A single histidine stood among lysines, arginines, glutamates and a few aliphatic side chains at a helical site on bS20, a protein of the small subunit of the bacterial ribosome. The binder was an antibody Fv, with heavy (HC) and light (LC) chains each numbered sequentially. All structures and changes in binding were computed, and none was measured at the bench.

Target: MANTKSAKKSISIYERNRTRNRHYRTTMRSSVSKFLEVLESTSNPEEARAALHHTQKVIALSVSKGVIKKQTSERKVSRLYKHFNRKFSTAGKQAD

Starting Fv: VH: EVQLVESGGGLVQPGGSLRLSCAASGFTLDDVVIHWVRQAPGKGLEWVASIFSDLDLIYYADSVKGRFTISADTSKNTAYLQMNSLRAEDTAVYYCARREFFTGMDYWGQGTLVTVSS VL: DIQMTQSPSSLSASVGDRVTITCRASQSVYDRLAWYQQKPGKAPKLLIYSVSTLQSGVPSRFSGSRSGTDFTLTISSLQPEDFATYYCQQYGVSPVTFGQGTKVEIK

The two are predicted to dock like this:
């Protein structure tokens, strides 16, 4: 049993850090998943853009907290825009 | 032409492991969601796991979480389902299927049988 | 996870009959609802997606509709090749889920 102050403190620090990083990764993945659900369900590009913008902020926060690298975040954002543009750039090309 | 081919099924004892493969041709694996869907003998379709490699999204059914791992190797255009700690209730035909956004699961493999029995 | 409840579990009908199968979602899945046909020993075949859009090559006797969270597959004039099991499936909310199936038998 961990009843020394040093052992309890070390366990607590590891648990807090692991929980914090898992939280940011989970929040980012949930935001990406929600963006894709909105993108698939809406015909309104402004609604989809709002979800995209929110997801970009969540990804940026994960970079600032050191959970993912900046290069990784740039790739994720680029891929989010790829999916957005597939739906709304194609729809925007259609005749009046 | 679009094809999905499953392999790796067989007979295994409870607690054992198997690795299923889903080889894709005619499309880029990371452009779609790949699903594993199973069907126990005489039963309906049950979703098992999904992977969207493009955005690093992976989902599992509660019944398989912690035991099954879905993955993809884009250089081989192949998805995998690693099945550990197999149970009798995992006995089923396992299909892989693809889904592009804004459509249903339009292409399915023919399935591979997994039998978990003493 | 969203539950998809199909009814009936099975039905028998004659060639030429109009057949209706329903599927209820436990919450909104928007218009992201698909129907599949499965014959014994075969993989499922996509019939309809987005509630009412026929997949290429699917006969026009198949149609789909929606009222709120209730979805309907209709076969306007049942043919001998239509005996099969039919599944609904939602893809509007992750993860995707299937209904339990409806077996259609020809009298």
């Amino acid at each position: 049993m961990a009843n020394t102050k040093s052992a309890k403190k070390s366990i607590s620090i590891y648990e807090r850090n692991r929980t914090r990083n898992r939280h940011y990764r989970t929040t980012m993945r949930s935001s990406v998943s929600k963006f894709l659900e909105v993108l698939e369900s809406t015909s309104n590009p402004e609604e989809a853009r709002a979800a995209l913008h929110h997801t970009q902020k969540v990804i940026a926060l994960s970079v600032s907290k050191g959970v993912i690298k900046k290069q990784t975040s740039e790739r994720k954002v680029s891929r989010l825009y790829k999916h957005f543009n597939r739906k709304f750039s194609t729809a925007g090309k259609q005749a009046d | 032409e679009v094809q999905l081919v499953e392999s790796g099924g067989g007979l295994v004892q409870p607690g054992g492991s198997l690795r299923l493969s889903c080889a894709a041709s005619g499309f880029t694996l990371d452009d779609v969601v790949i699903h594993w869907v199973r069907q126990a003998p005489g039963k309906g379709l049950e979703w098992v796991a999904s992977i969207f490699s493009d955005l690093d999204l992976i989902y599992y059914a509660d019944s398989v979480k912690g035991r099954f791992t879905i993955s993809a190797d884009t250089s081989k255009n192949t998805a995998y389902l690693q099945m550990n700690s197999l149970r009798a209730e995992d006995t089923a035909v396992y299909y892989c299927a693809r889904r592009e956004f804004f459509t249903g699961m339009d292409y399915w493999g023919q399935g591979t049988l997994v039998t978990v029995s003493s | 996870d969203i539950q998809m409840t199909q009814s009936p579990s099975s039905l028998s009908a004659s060639v030429g009959d109009r057949v209706t199968i329903t599927c209820r979602a436990s919450q909104s899945v928007y218009d992201r609802l698909a129907w599949y046909q499965q014959k014994p020993g075969k993989a499922p075949k996509l019939l309809i997606y987005s509630v009412s859009t026929l997949q290429s090559g699917v006969p026009s006797r198949f149609s789909g509709s929606r009222s709120g969270t209730d979805f309907t597959l209709t076969i306007s004039s049942l043919q001998p090749e239509d005996f099969a099991t039919y599944y609904c499936q939602q893809y509007g909310v992750s993860p995707v889920t299937f209904g339990q199936g409806t077996k259609v038998e020809i009298k």

In the starting model, HC Phe52, Leu55 and Phe101 gathered around Leu36 and His83 of the target. HC Asp54 and Asp56 paired with nearby basic residues, HC Arg99 formed a salt bridge with target Glu40, and the LC bordered Glu37, Glu40 and Ser41. Each mutant was built on the incumbent, the best design so far, and compared with it.

The first mutant carried HC L55F and was predicted to bind about as tightly as the incumbent. Leucine lay against target Val32, Leu36, Arg79, Leu80 and His83, and phenylalanine reached the same residues. The patch seemed to accept a larger hydrophobic group, although HC Asp56 lost its salt bridge to Lys76.

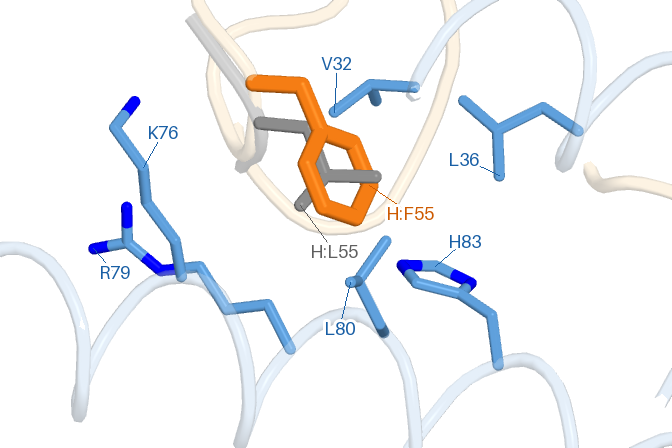
HC L55F by target Val32, Leu36 and Leu80, with the old side chain gray, the new one orange and target residues blue. In every panel, a dashed line is a polar contact in that particular model; the description keeps to bonds found in a majority of the models.

According to the prediction, HC L55D with LC S94R bound far worse. No reliable complex emerged. A carboxylate would be costly to bury in the leucine's greasy patch, but LC Ser94, which had made a backbone hydrogen bond with target Glu37, was replaced too.

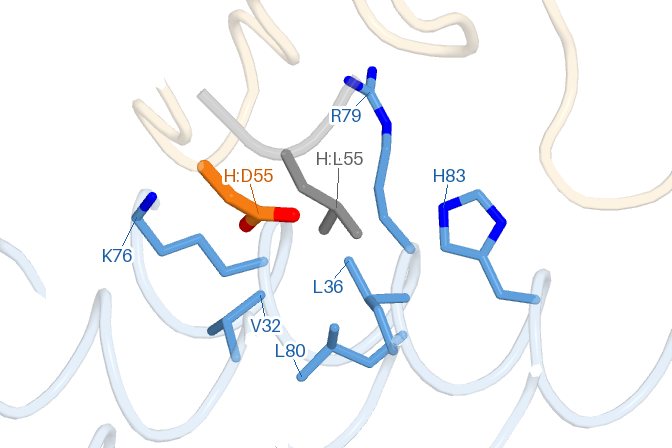
HC L55D with target Val32, Leu36, Arg79 and Leu80.

With LC G92K, recognition was expected to continue essentially unaltered. Like glycine, lysine only grazed target Glu37 and formed no salt bridge. LC Val93 gained contact with that glutamate, while LC Ser94 lost its hydrogen bond.

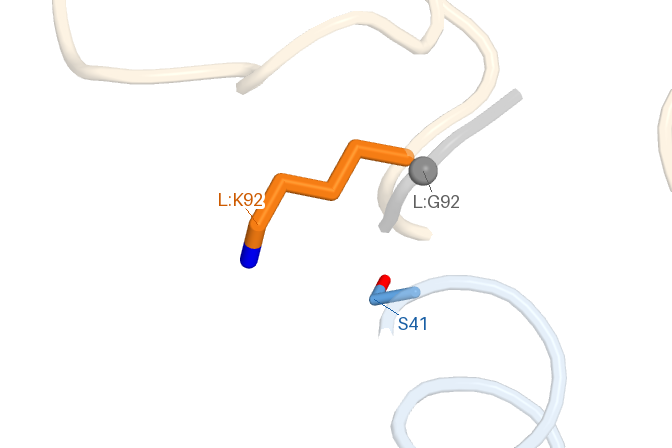
LC G92K near target Ser41.

HC F52H was classed as strongly lowering predicted affinity. Phenylalanine had rested on target Leu36 and His83, and the mutant could not be placed with confidence. A smaller, polar ring was probably a poor partner for this surface.

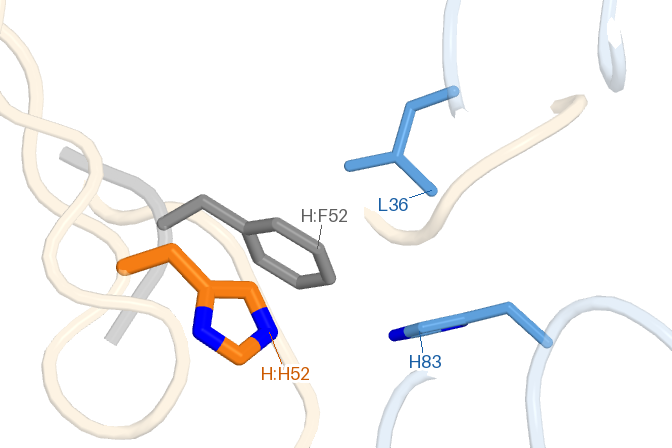
HC F52H beside target Leu36 and His83.

LC R32Q with LC V93R made the modelled binder more potent, and this mutant became the incumbent. Glutamine only brushed target Glu40, which the old arginine had leaned on, and Arg93 approached the like charge of target Lys34. These contacts did not explain the gain.

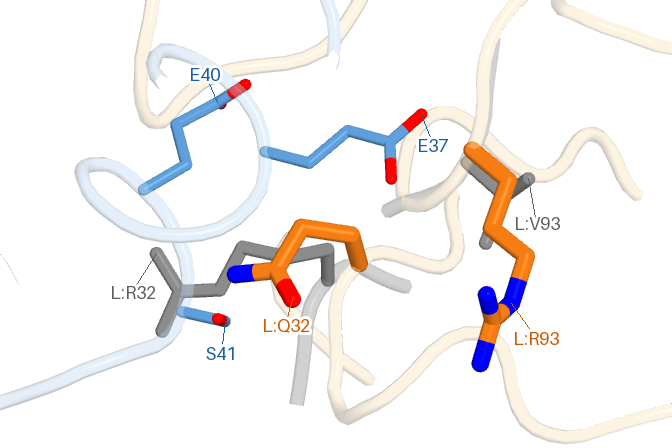
LC R32Q and V93R with target Glu37, Glu40 and Ser41.

HC D54E was evaluated next and gave about the same predicted binding. Glutamate kept the hydrogen bonds with target Arg79 and His83 and the salt bridge to Lys82, but lost the salt bridge to Arg79. This basic corner apparently tolerated either length of acid.

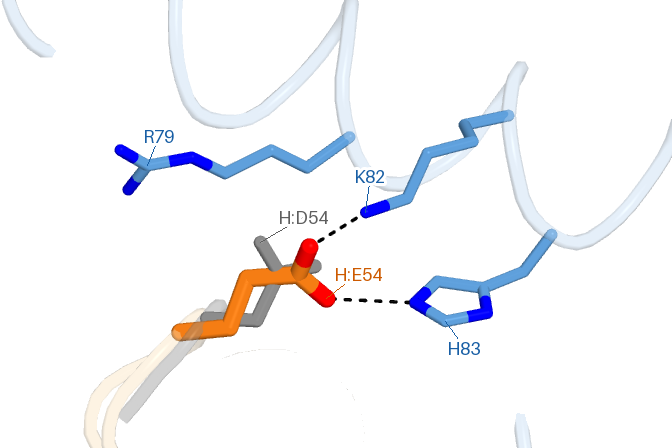
HC D54E among target Arg79, Lys82 and His83.

In the prediction, HC L55Q with HC T103H bound worse than the incumbent. Glutamine held target Val32 and Leu80 but released Leu36 and Arg79, and salt bridges from HC Asp31, Asp54 and Asp56 disappeared. Position 103 remained at the fringe of Glu40, so the polar amide at 55 was the likelier cause, though it was not tested alone.

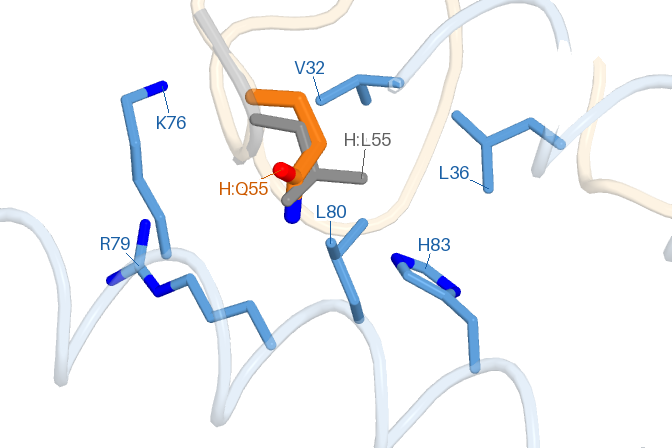
HC L55Q with target Val32, Leu36, Arg79 and Leu80.

Upon HC F101L, computed recognition improved, and the change was kept. In the incumbent, phenylalanine had touched target Leu36 and Glu40, whereas leucine touched Glu40 and His83. A smaller side chain that was still hydrophobic may have fitted more easily between the helices.

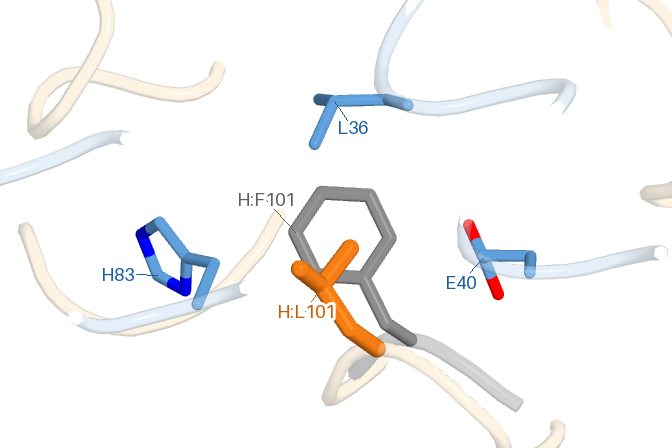
HC F101L with target Leu36, Glu40 and His83.

LC G92F was judged to preserve predicted affinity and was set aside. The ring added contact with target Glu37 and Ser41, and LC Arg93 gained a salt bridge to Glu37. Arg93 also neared Lys34, however, and LC Ser94 lost its hydrogen bond, so the effects may have cancelled.

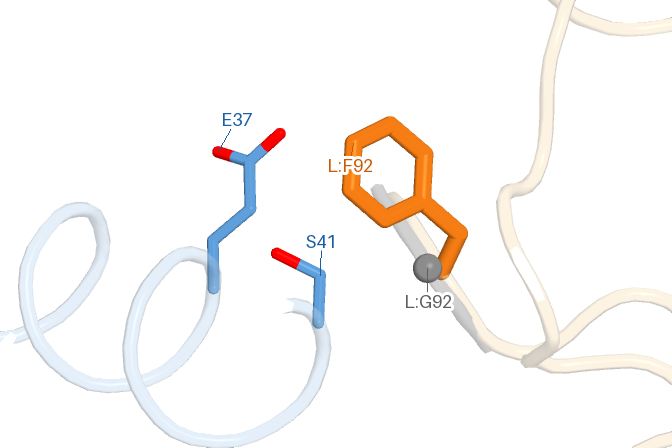
LC G92F beside target Glu37 and Ser41.

HC L55F, revisited on the new incumbent, left the modelled binder about equally potent. The ring again covered the leucine's patch, while HC Phe52 and Asp54 lost their hold on target His83 and Asp54 its salt bridge to Lys82. Extra bulk brought no evident benefit.

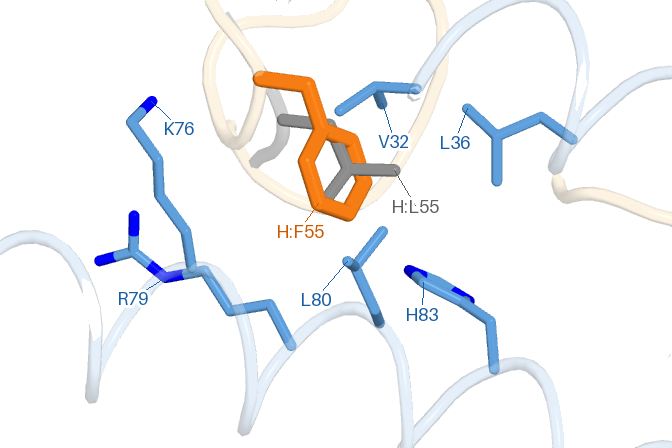
HC L55F with target Val32, Leu36, Leu80 and His83.

The mutant combining HC D54E with LC Y30K was predicted to be about as tight a binder as the incumbent, which stayed in place. Glutamate again gave up the Arg79 salt bridge while keeping its other interactions. Lysine only skimmed target Ser41, suggesting that the tyrosine's closer contact there mattered little.

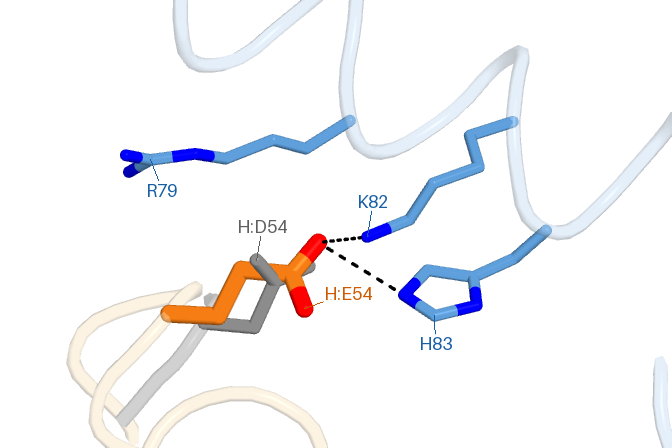
HC D54E with target Arg79, Lys82 and His83.

By the prediction, HC F52N with HC L101R bound far worse. Asparagine left target His83 and scarcely reached Leu36. Arginine abandoned Glu40 and His83 and lay against target Arg86, a like charge. Both lost hydrophobic contact and repulsion could have contributed.

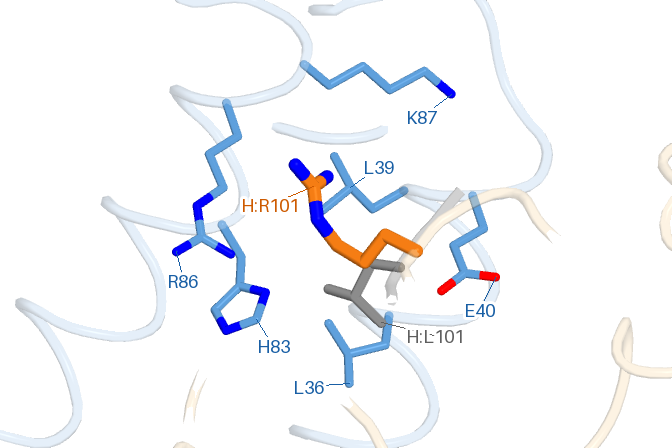
HC L101R with target Glu40, His83 and Arg86.

With HC D31N, R99Y, L101G and F102N together, recognition was expected to deteriorate sharply. No dependable arrangement was found. The changes removed the charges that had paired with target Lys82 and Glu40, along with hydrophobic side chains that had covered Leu39, Glu40, His83, Arg86 and Lys87. Their separate effects could not be resolved.

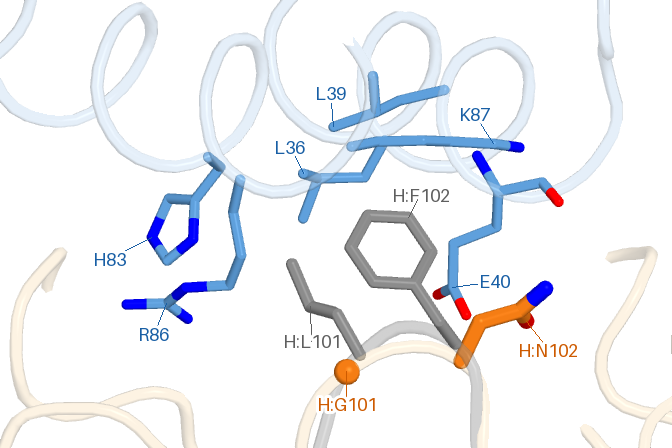
HC F102N and L101G, laid onto the earlier pose, with target Leu39, Glu40, His83 and Lys87.

The set of HC L29I, HC F102Y, LC Y30K and LC G92F was classed as enhancing predicted affinity, and all were carried forward. HC Tyr102 kept the backbone hydrogen bond to target Glu40 and contact with Lys87, but left Leu39 and Arg86. LC Phe92 met Glu37 and Ser41, LC Lys30 touched Ser41, and HC Ile29 had no steady target contact. Elsewhere, HC Leu101 gained Leu36 and LC Gln32 gained Glu40. Both LC changes had appeared in neutral mutants, and no single change could be credited.

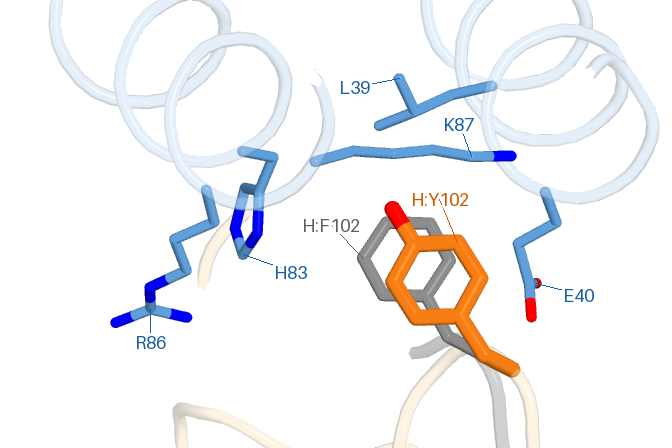
HC F102Y with target Leu39, Glu40 and Lys87.

HC D54Y and Y59F, with LC F92V and R93G, rendered the modelled binder far less potent. Its position on the target was uncertain. Gone were the acid facing target Lys82, the hydroxyl suited to bonding with Ser33, the ring over Ser41 and the arginine paired with Glu37, any of which might have mattered.

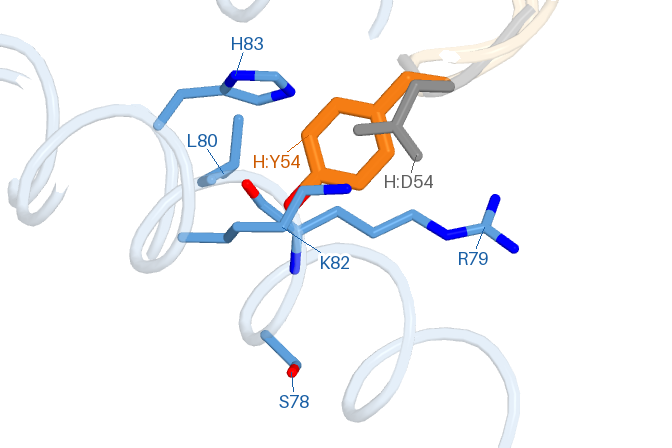
HC D54Y, laid onto the earlier pose, with target Arg79, Lys82 and His83.

HC R99Y, examined alone, gave a looser predicted binder. Tyrosine lay against target Glu40 and hydrogen-bonded to it, but the salt bridge was lost, as were the contacts of LC Lys30 and Gln32 with Ser41. A neutral donor seemed an incomplete substitute for a positive charge.

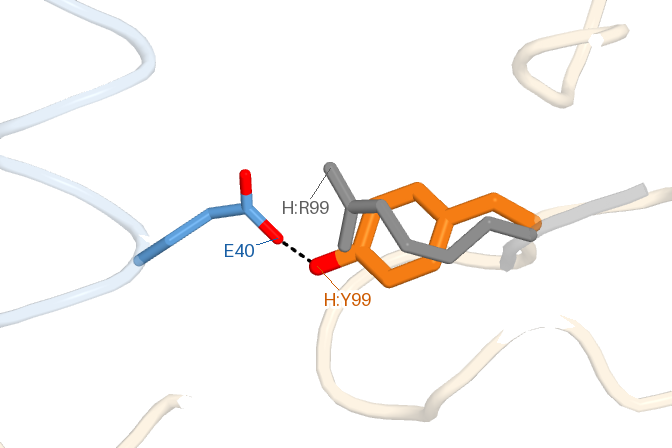
HC R99Y facing target Glu40.

According to the model, HC L55N with LC F92Y bound far worse. Asparagine retained only target Val32, and neighboring HC Asp54 lost its backbone hydrogen bond with Arg79 and its salt bridge to Lys82. LC Tyr92 drew back from Glu37 and Ser41. The result matched the earlier polar replacements at 55, although each had come with a second change.

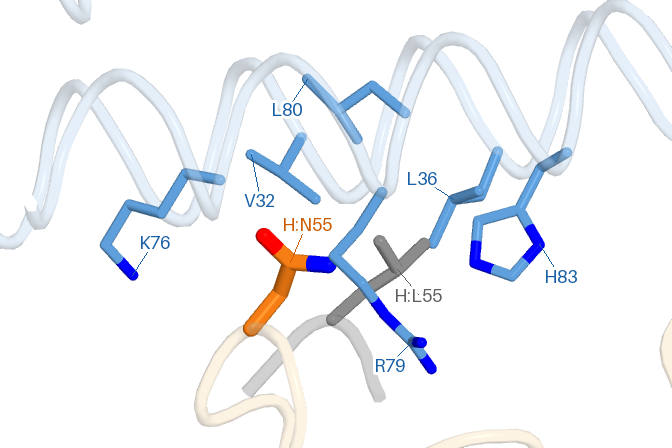
HC L55N with target Val32, Leu36, Arg79 and His83.

With HC Y102Q and LC R93Y, predicted recognition declined. HC Gln102 preserved the backbone hydrogen bond but lost the ring's packing against target Glu40, and LC Tyr93 made no salt bridge to Glu37. Either loss could have been responsible.

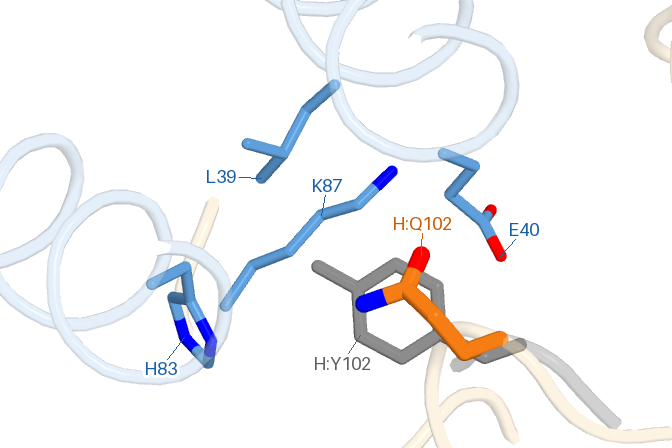
HC Y102Q with target Glu40 and Lys87.

The best design overall therefore carried HC L29I, F101L and F102Y with LC Y30K, R32Q, G92F and V93R. Its interface was modelled with confidence, and it was predicted to bind far better than the starting Fv.

Final Fv: VH: EVQLVESGGGLVQPGGSLRLSCAASGFTIDDVVIHWVRQAPGKGLEWVASIFSDLDLIYYADSVKGRFTISADTSKNTAYLQMNSLRAEDTAVYYCARRELYTGMDYWGQGTLVTVSS VL: DIQMTQSPSSLSASVGDRVTITCRASQSVKDQLAWYQQKPGKAPKLLIYSVSTLQSGVPSRFSGSRSGTDFTLTISSLQPEDFATYYCQQYFRSPVTFGQGTKVEIK

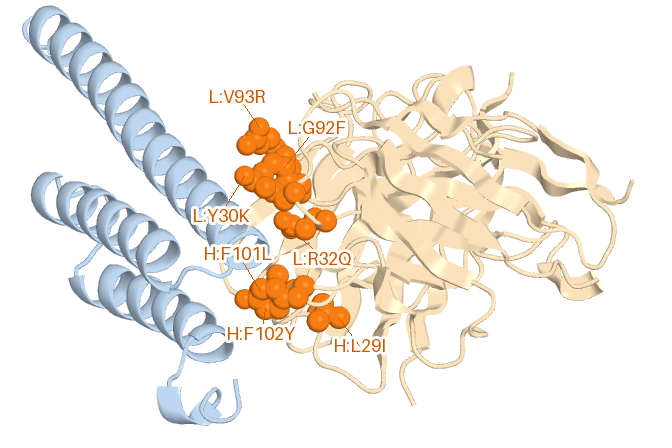
The final complex, with the target pale blue, the binder pale orange and side chains that differ from the start as orange spheres.

The predictions favored a hydrophobic center over target Val32, Leu36 and His83: phenylalanine at HC 52, leucine or phenylalanine at HC 55, and leucine at HC 101. Around it they favored complementary charges, with arginine at HC 99 for Glu40 and either acid at HC 54 for the corner formed by Arg79, Lys82 and His83. The best model also kept an aromatic ring at HC 102 against Glu40 and Lys87, and LC Arg93 opposite Glu37, though neither was tested in isolation. LC positions 30 and 92 appeared more permissive. The changes to avoid were polar or charged side chains in the hydrophobic center, loss of the positive partner for Glu40 and, more tentatively, a positive charge next to target Arg86.